# Substitutions in a minibinder against an acyl-CoA thioesterase

The target is an acyl-CoA thioesterase from Actinomycetes.

Target sequence: MNGRSPSASSDHSTYDVPLEVRWWDQDLLGHVNHVMIVGYLAEARTRWLHRDAVAQGVDAFAHPRIVVRLEIDYVSGVTAGRPLIVTMHGTRIGGGSFTVAYRGHQDGVTAFRASTVLVPTSGDGSTRKVSAQERDYLAGFAAASAAVAG

Starting binder sequence: DMLRIVNGPDPRDLNRVLVTVRVETRRPLTPAQRESYRQLGLEEAAVVFPELADNVDVEVINIVDPNN

The predicted pose of the binder on its target:
């Protein structure tokens, strides 16, 4: 594996994606519209799994995932002019789906928490079971779920 | 957590999306505020489940906590 995983503590880690919050992402009240946060989740997840994990050799993530459940806790407003960091980890790996948990934060303040249940696809667009490659990769990021609830 | 939105397939009808919008406030929501939260739920479901956007049921649950 070229390059280090983001963290090696306790054999489980989280994955951080910095996102730019643009002025036009904000509504007339000066905060990012809540629906835009769904887009941030997708962008962060794509950069983690589709780009970075594939670059580390986890080729199964090259195909898109279908969201089948979304939960978002909106804690405080997201604003432009400060970095937004989306911290992610896996929380549940089933036979046919897996769950990504997210924490969006700016300057150490949590703005939102979320989870998505995701179903992998094959190259022809059909759904498939979670592969051993995906399971093994996500297992390295799963332990944080026990510590991050709440 | 002042606002939580959960959306996914309705377990009673997989051709529908069920959205639960849970909002905690110091005072009860006005009817206009409740409608705004219902619309927010519809908007999120339309992004996540675009092919089911016409088949969404939104439940707004207001939890009133004067110490919030």
């Amino acid at each position: 594996m070229n390059g280090r995983s983001p963290s090696a503590s306790s054999d489980h880690s989280t994955y951080d994606v910095p996102l730019e919050v643009r002025w036009w992402d904000q509504d007339l009240l000066g905060h990012v519209n809540h629906v835009m946060i769904v887009g941030y989740l997708a962008e962060a997840r794509t950069r983690w799994l589709h780009r970075d994990a594939v670059a580390q050799g986890v080729d199964a993530f090259a195909h898109p995932r279908i969201v089948v459940r979304l939960e978002i806790d909106y804690v405080s407003g997201v604003t432009a002019g400060r970095p937004l960091i989306v911290t992610m980890h896996g929380t549940r790996i089933g036979g046919g789906s897996f769950t990504v948990a997210y924490r969006g934060h700016q300057d150490g303040v949590t703005a939102f928490r979320a989870s998505t249940v995701l179903v992998p696809t094959s190259g022809d667009g059909s759904t498939r079971k979670v592969s051993a490659q995906e399971r093994d990769y996500l297992a390295g990021f799963a332990a944080a779920s026990a510590a991050v609830a709440g | 957590d002042m606002l939580r939105i959960v959306n996914g397939p309705d377990p009673r009808d997989l051709n529908r999306v069920l959205v639960t919008v849970r909002v905690e406030t110091r005072r009860p929501l006005t009817p206009a505020q409740r409608e705004s939260y219902r619309q927010l739920g519809l908007e999120e479901a339309a992004v996540v489940f675009p092919e089911l956007a016409d088949n969404v049921d939104v439940e707004v649950i207001n939890i009133v906590d004067p110490n919030n």

All structures and binding changes described here are computational predictions, not experimental observations.

## 1. Position 49

The first mutant has isoleucine in place of Phe49, a binder loop residue that rests against the target's Val68. It ranks worse and is dropped. Isoleucine only grazes target Val67 and Val68, probably because it lacks the ring's reach.

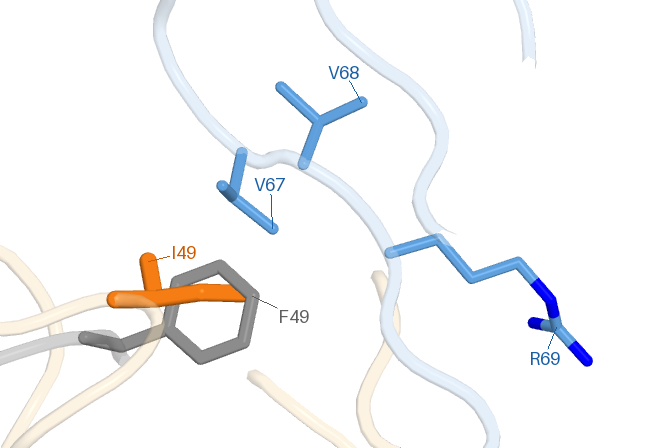
Isoleucine in place of Phe49 near Val67, Val68 and Arg69, with the old side chain gray, the new one orange and target residues blue. Only one of the repeated predictions is pictured each time, with dashes for its possible hydrogen bonds; some don't hold up in repeat predictions, and the text doesn't count them.

## 2. Position 2

Lysine goes in place of Met2, which lies in the binder's first strand and just brushes target Tyr74. The predicted effect is positive, and this becomes the working design. Lysine makes no lasting contact with the target, so the contacts leave the gain unexplained.

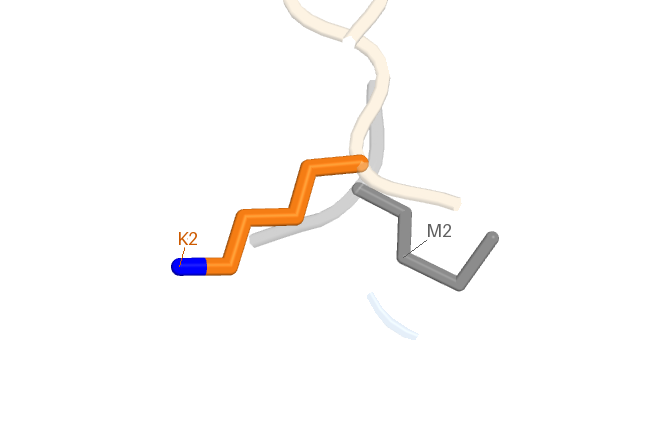
Lysine in place of Met2, with no target residue near enough to draw.

## 3. Position 5

This mutant has tyrosine in place of Ile5, a strand residue that forms a backbone hydrogen bond with target Ile72 and leans on target Tyr74. It ranks far worse and is discarded. No reliable binding pose emerges, which suggests that a ring is too bulky where the two strands pair.

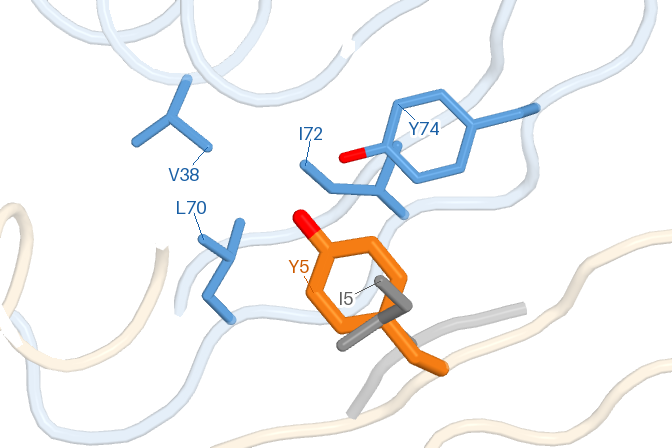
Tyrosine in place of Ile5, overlaid on the earlier pose near target Val38, Leu70, Ile72 and Tyr74.

## 4. Position 48

In the binder's first helix, phenylalanine goes in place of Val48, which sits against target Val67. The predicted loss is large, and valine stays. The model cannot place this mutant with confidence, perhaps because the space suits only a small hydrophobic group.

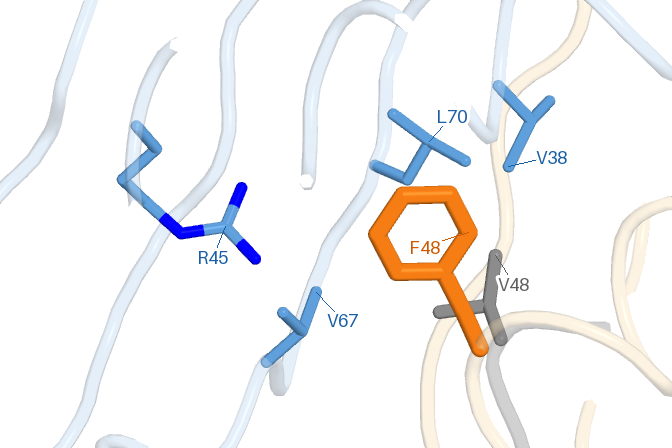
Phenylalanine in place of Val48, with target Val38, Arg45, Val67 and Leu70.

## 5. Positions 5 and 6

Tryptophan in place of Ile5 comes with arginine in place of Val6. The old residues touch the target at Ile72 and Tyr74, and at Glu71, respectively. The mutant is far inferior by the score and is rejected. Its pose is uncertain. Crowding at position 5 would agree with the tyrosine result, but arginine's share cannot be separated.

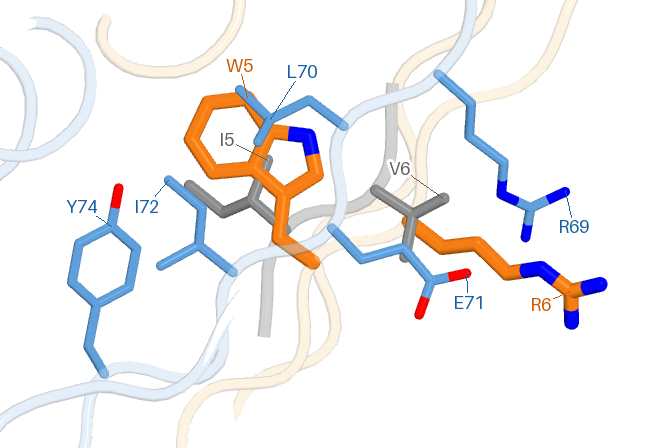
Tryptophan and arginine in place of Ile5 and Val6, overlaid on the earlier pose beside target residues Arg69 to Ile72 and Tyr74.

## 6. Position 3

Here valine stands in place of Leu3, a strand residue that meets target Tyr74 through both its side chain and a backbone hydrogen bond. The predicted effect is strongly negative, so leucine remains. Both contacts survive and offer no explanation, though branching next to the backbone may fit poorly here.

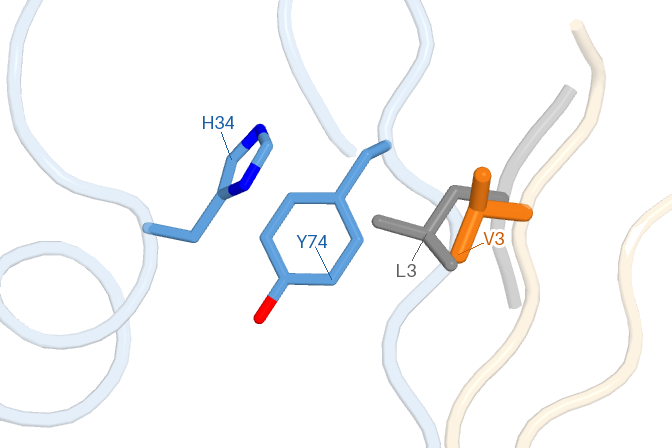
Valine in place of Leu3, near target His34 and Tyr74.

## 7. Position 7

Leucine goes in place of Asn7, whose backbone is hydrogen-bonded to target Leu70. The modelled interface improves, and the substitution is kept. Leucine retains the bond and also nestles against Leu70, while binder Leu3 gains contact with target His34 and binder Glu44 with target Val35. A side chain better suited to a strand than asparagine may steady the pairing.

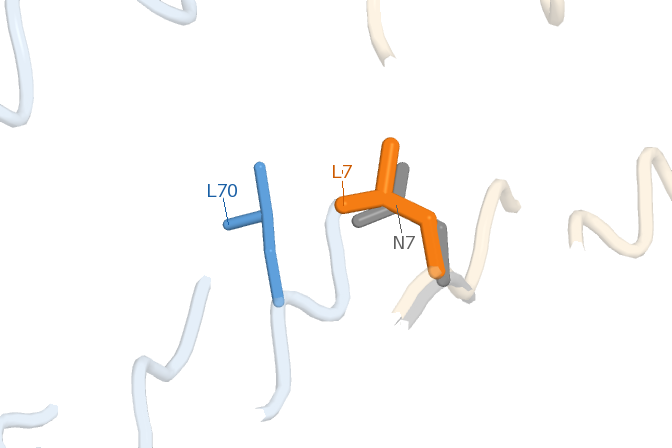
Leucine in place of Asn7, beside target Leu70.

## 8. Positions 3, 4, 5 and 44

This mutant has methionine in place of Leu3, glutamine in place of Arg4, lysine in place of Ile5 and valine in place of Glu44. On the target, Leu3 touches His34 and Tyr74, Arg4 forms salt bridges with Glu71 and Asp73, and Ile5 meets Ile72 and Tyr74. Binder Glu44, in the helix, lies against target Val35 and Val38 and hydrogen-bonds to Tyr74.

The combination ranks far worse and is abandoned. It yields no dependable pose. Removing the salt bridges and putting a charge in a hydrophobic site are plausible causes, but neither is isolated.

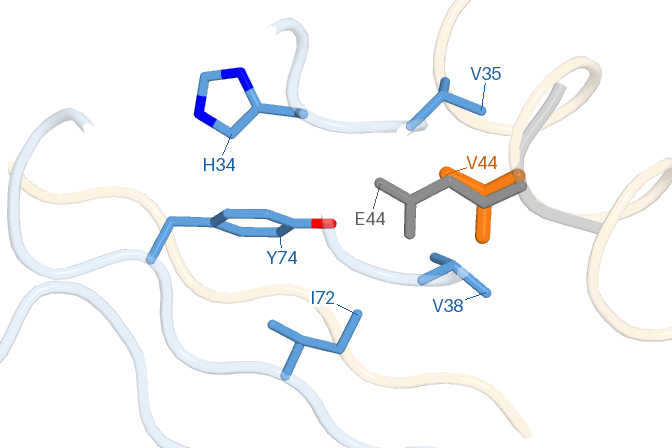
Valine in place of Glu44, overlaid on the earlier pose near target His34, Val35, Val38, Ile72 and Tyr74.

## 9. Positions 3, 6, 40 and 49

The substitutions are isoleucine in place of both Leu3 and Val6, serine in place of Leu40, and valine in place of Phe49. In that order, the old residues touch the target at His34 and Tyr74, at Glu71, at His34, and at Val67.

The modelled interface deteriorates sharply, and the working design stands. Ile6 still meets target Glu71, but Ile3 loses His34, and Ser40 and Val49 hardly reach the target. Binder Leu7 and Pro9 also stop packing against target Leu70 and Val68. Thinner packing overall is the likely cause, with no single substitution to blame.

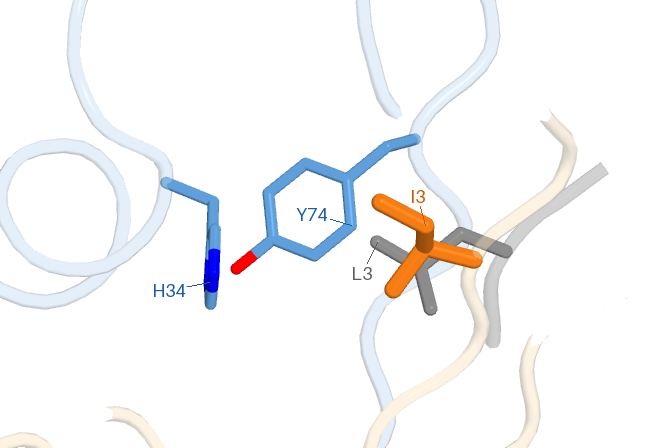
Isoleucine in place of Leu3, near target His34 and Tyr74.

## 10. Position 7

Glutamine goes in place of Leu7, which holds target Leu70 by backbone and side chain. The predicted effect is neutral, and leucine is retained. Glutamine makes the same contacts, so length and strand preference seem to matter more here than hydrophobicity.

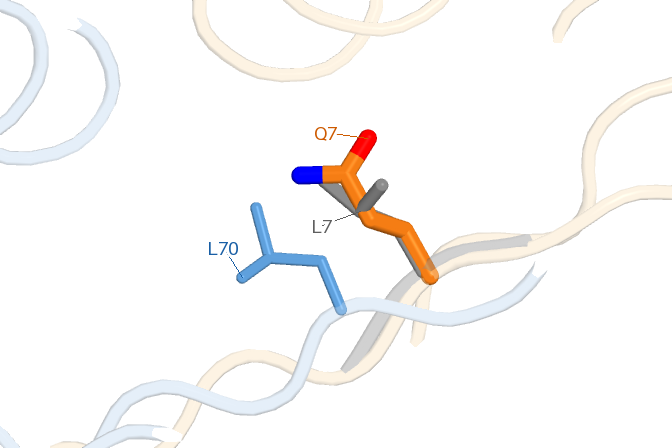
Glutamine in place of Leu7, beside target Leu70.

## 11. Position 43

The helix receives alanine in place of Glu43, which rests on target Val35. The mutant ranks about level and is not adopted. Alanine scarcely reaches Val35, suggesting that this contact contributes little.

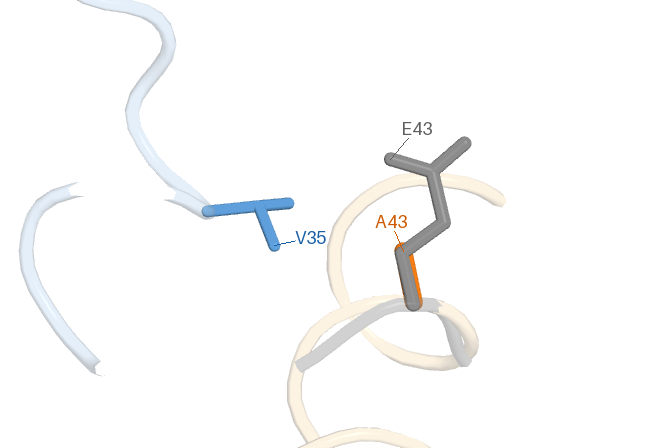
Alanine in place of Glu43, near target Val35.

## 12. Position 7

This mutant carries tryptophan in place of Leu7, the strand partner of target Leu70. A large predicted loss rules it out. The ring touches target Leu70 and Ile72, the backbone bond persists, and binder Glu44 gains a hydrogen bond to the backbone of target Val35. However, binder Leu3 loses target His34 and binder Phe49 loses target Val67, so the extra bulk may shift the whole fit.

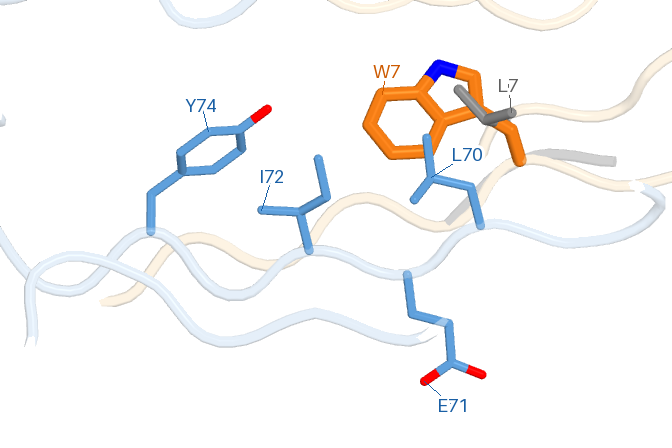
Tryptophan in place of Leu7, with target Leu70, Glu71, Ile72 and Tyr74.

## 13. Positions 9 and 33

Leucine in place of Pro9 accompanies glutamate in place of Gln33. The proline, in the first strand, lies against target Val68, while the helical glutamine has no lasting target contact. The mutant is superior by the score, and both substitutions are carried forward.

Leu9 keeps the packing and adds a backbone hydrogen bond to target Val68, while Glu33 stays clear. Unlike proline, leucine has an amide hydrogen to donate, so longer strand pairing is a plausible reason, although neither substitution is tested alone.

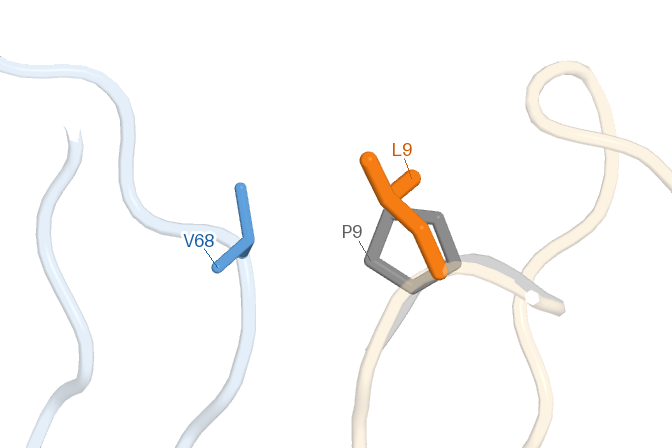
Leucine in place of Pro9, beside target Val68.

## 14. Position 22

Lysine goes in place of Arg22, in the binder's second strand and out of steady contact with the target. The ranking is essentially unchanged, and arginine stays. Lysine keeps the charge and makes no contact either, which probably explains the tie.

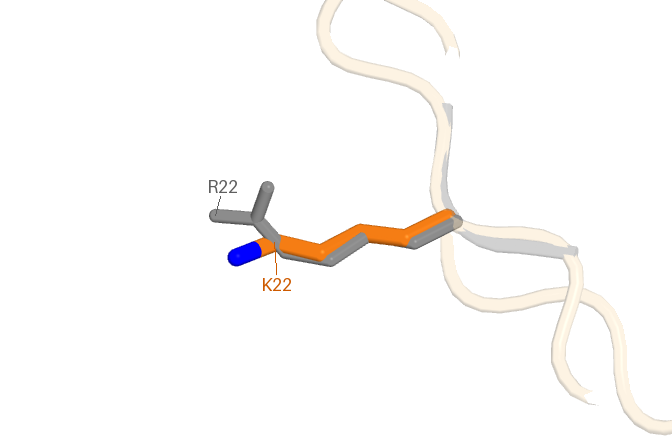
Lysine in place of Arg22, with no target residue within drawing range.

## 15. Positions 12, 22, 44 and 49

This mutant has aspartate in place of Arg12, lysine in place of Arg22, and isoleucine in place of both Glu44 and Phe49. Neither arginine holds a target contact. Glu44 lies against target Val35 and Val38 and hydrogen-bonds to Tyr74, while Phe49 covers target Val67 and Val68. The result is a predicted gain, and all four enter the working design.

Asp12 and Lys22 remain off the interface, Ile44 keeps both valines but gives up the hydrogen bond, and Ile49 only skims target Val67. Binder Leu7 and Val47 lose their packing on target Leu70 and Val38. Alone, in earlier designs, Lys22 is neutral and Ile49 unfavorable. Exchanging a charge for a hydrophobic group beside the target's valines may therefore drive the gain, though Asp12 could contribute.

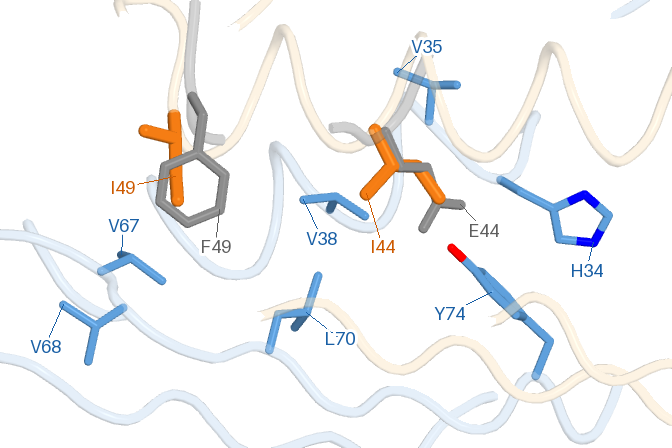
Isoleucine in place of Glu44 and Phe49, with target residues including Val35, Val38, Val67, Val68 and Tyr74.

## 16. Positions 7 and 44

Glutamine in place of Leu7 is paired with tryptophan in place of Ile44. Leu7 bonds to the backbone of target Leu70, and Ile44 rests on target Val35 and Val38. The mutant ranks far worse and is set aside.

Gln7 keeps its bond. Trp44 leaves target Val35, touches Val38, Leu70 and Ile72, and hydrogen-bonds to Tyr74. Binder Val47 and Val48 gain contacts, while binder Glu43 loses its own. Since glutamine is tolerated earlier, the ring is the likelier cause, perhaps displacing the helix.

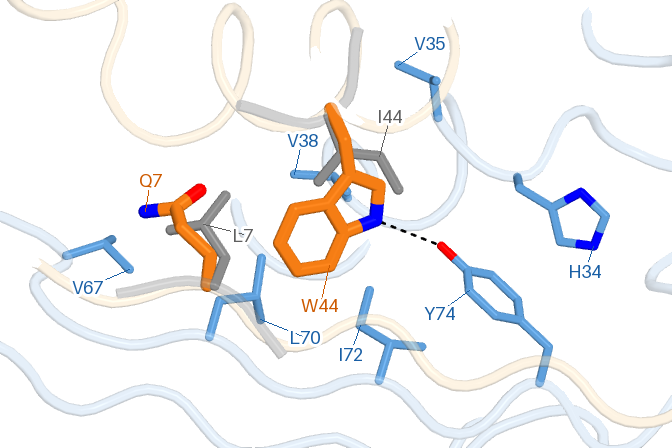
Tryptophan in place of Ile44 and glutamine in place of Leu7, with target residues including Val35, Val38, Leu70, Ile72 and Tyr74.

## 17. Position 5

Valine goes in place of Ile5, which pairs with target Ile72 and leans on target Tyr74. There is no appreciable predicted change, and isoleucine stays. Valine keeps the backbone bond but loses Tyr74, suggesting that a compact, strand-forming residue matters more than that contact.

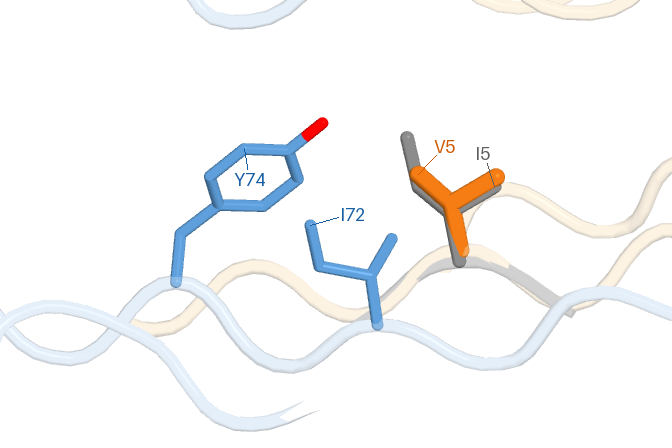
Valine in place of Ile5, near target Ile72 and Tyr74.

## What the predictions favor

The best design comes from mutant 15. It ranks far better than the start, has a confidently modelled interface, and carries Lys2, Leu7, Leu9, Asp12, Lys22, Glu33, Ile44 and Ile49.

Final binder sequence: DKLRIVLGLDPDDLNRVLVTVKVETRRPLTPAERESYRQLGLEIAAVVIPELADNVDVEVINIVDPNN

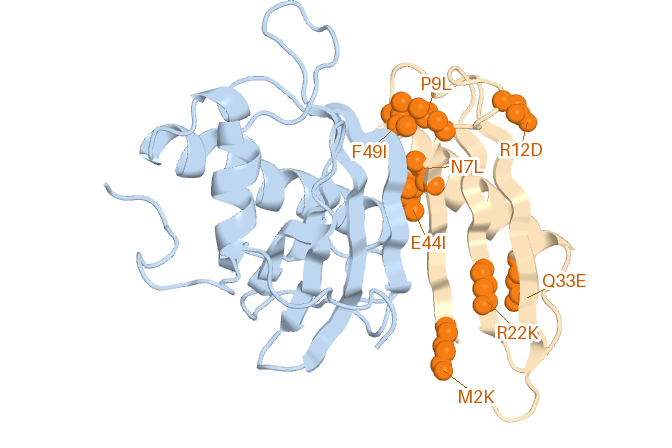
The final complex, with the target pale blue, the binder pale orange and the side chains that differ from the start as orange spheres.

The predictions favor a binder strand whose positions 3, 5, 7 and 9 form backbone hydrogen bonds with target Tyr74, Ile72, Leu70 and Val68. They prefer leucine at 3, isoleucine or valine at 5, and leucine or glutamine at 7, and they support leucine over proline at 9. Binder Arg4 complements target Glu71 and Asp73, and binder Val6 rests on Glu71, though neither is varied alone.

On the binder's helix, the favored design uses aliphatic side chains: Leu40 against target His34, Ile44 against target Val35 and Val38, and Val48 against target Val67. Position 43 tolerates alanine, while isoleucine at 49 appears to be carried along by its companions.

The substitutions to avoid are valine or isoleucine at binder position 3 and large rings at 5, 7, 48 and probably 44. Even where such rings add contacts, the predictions favor smaller side chains.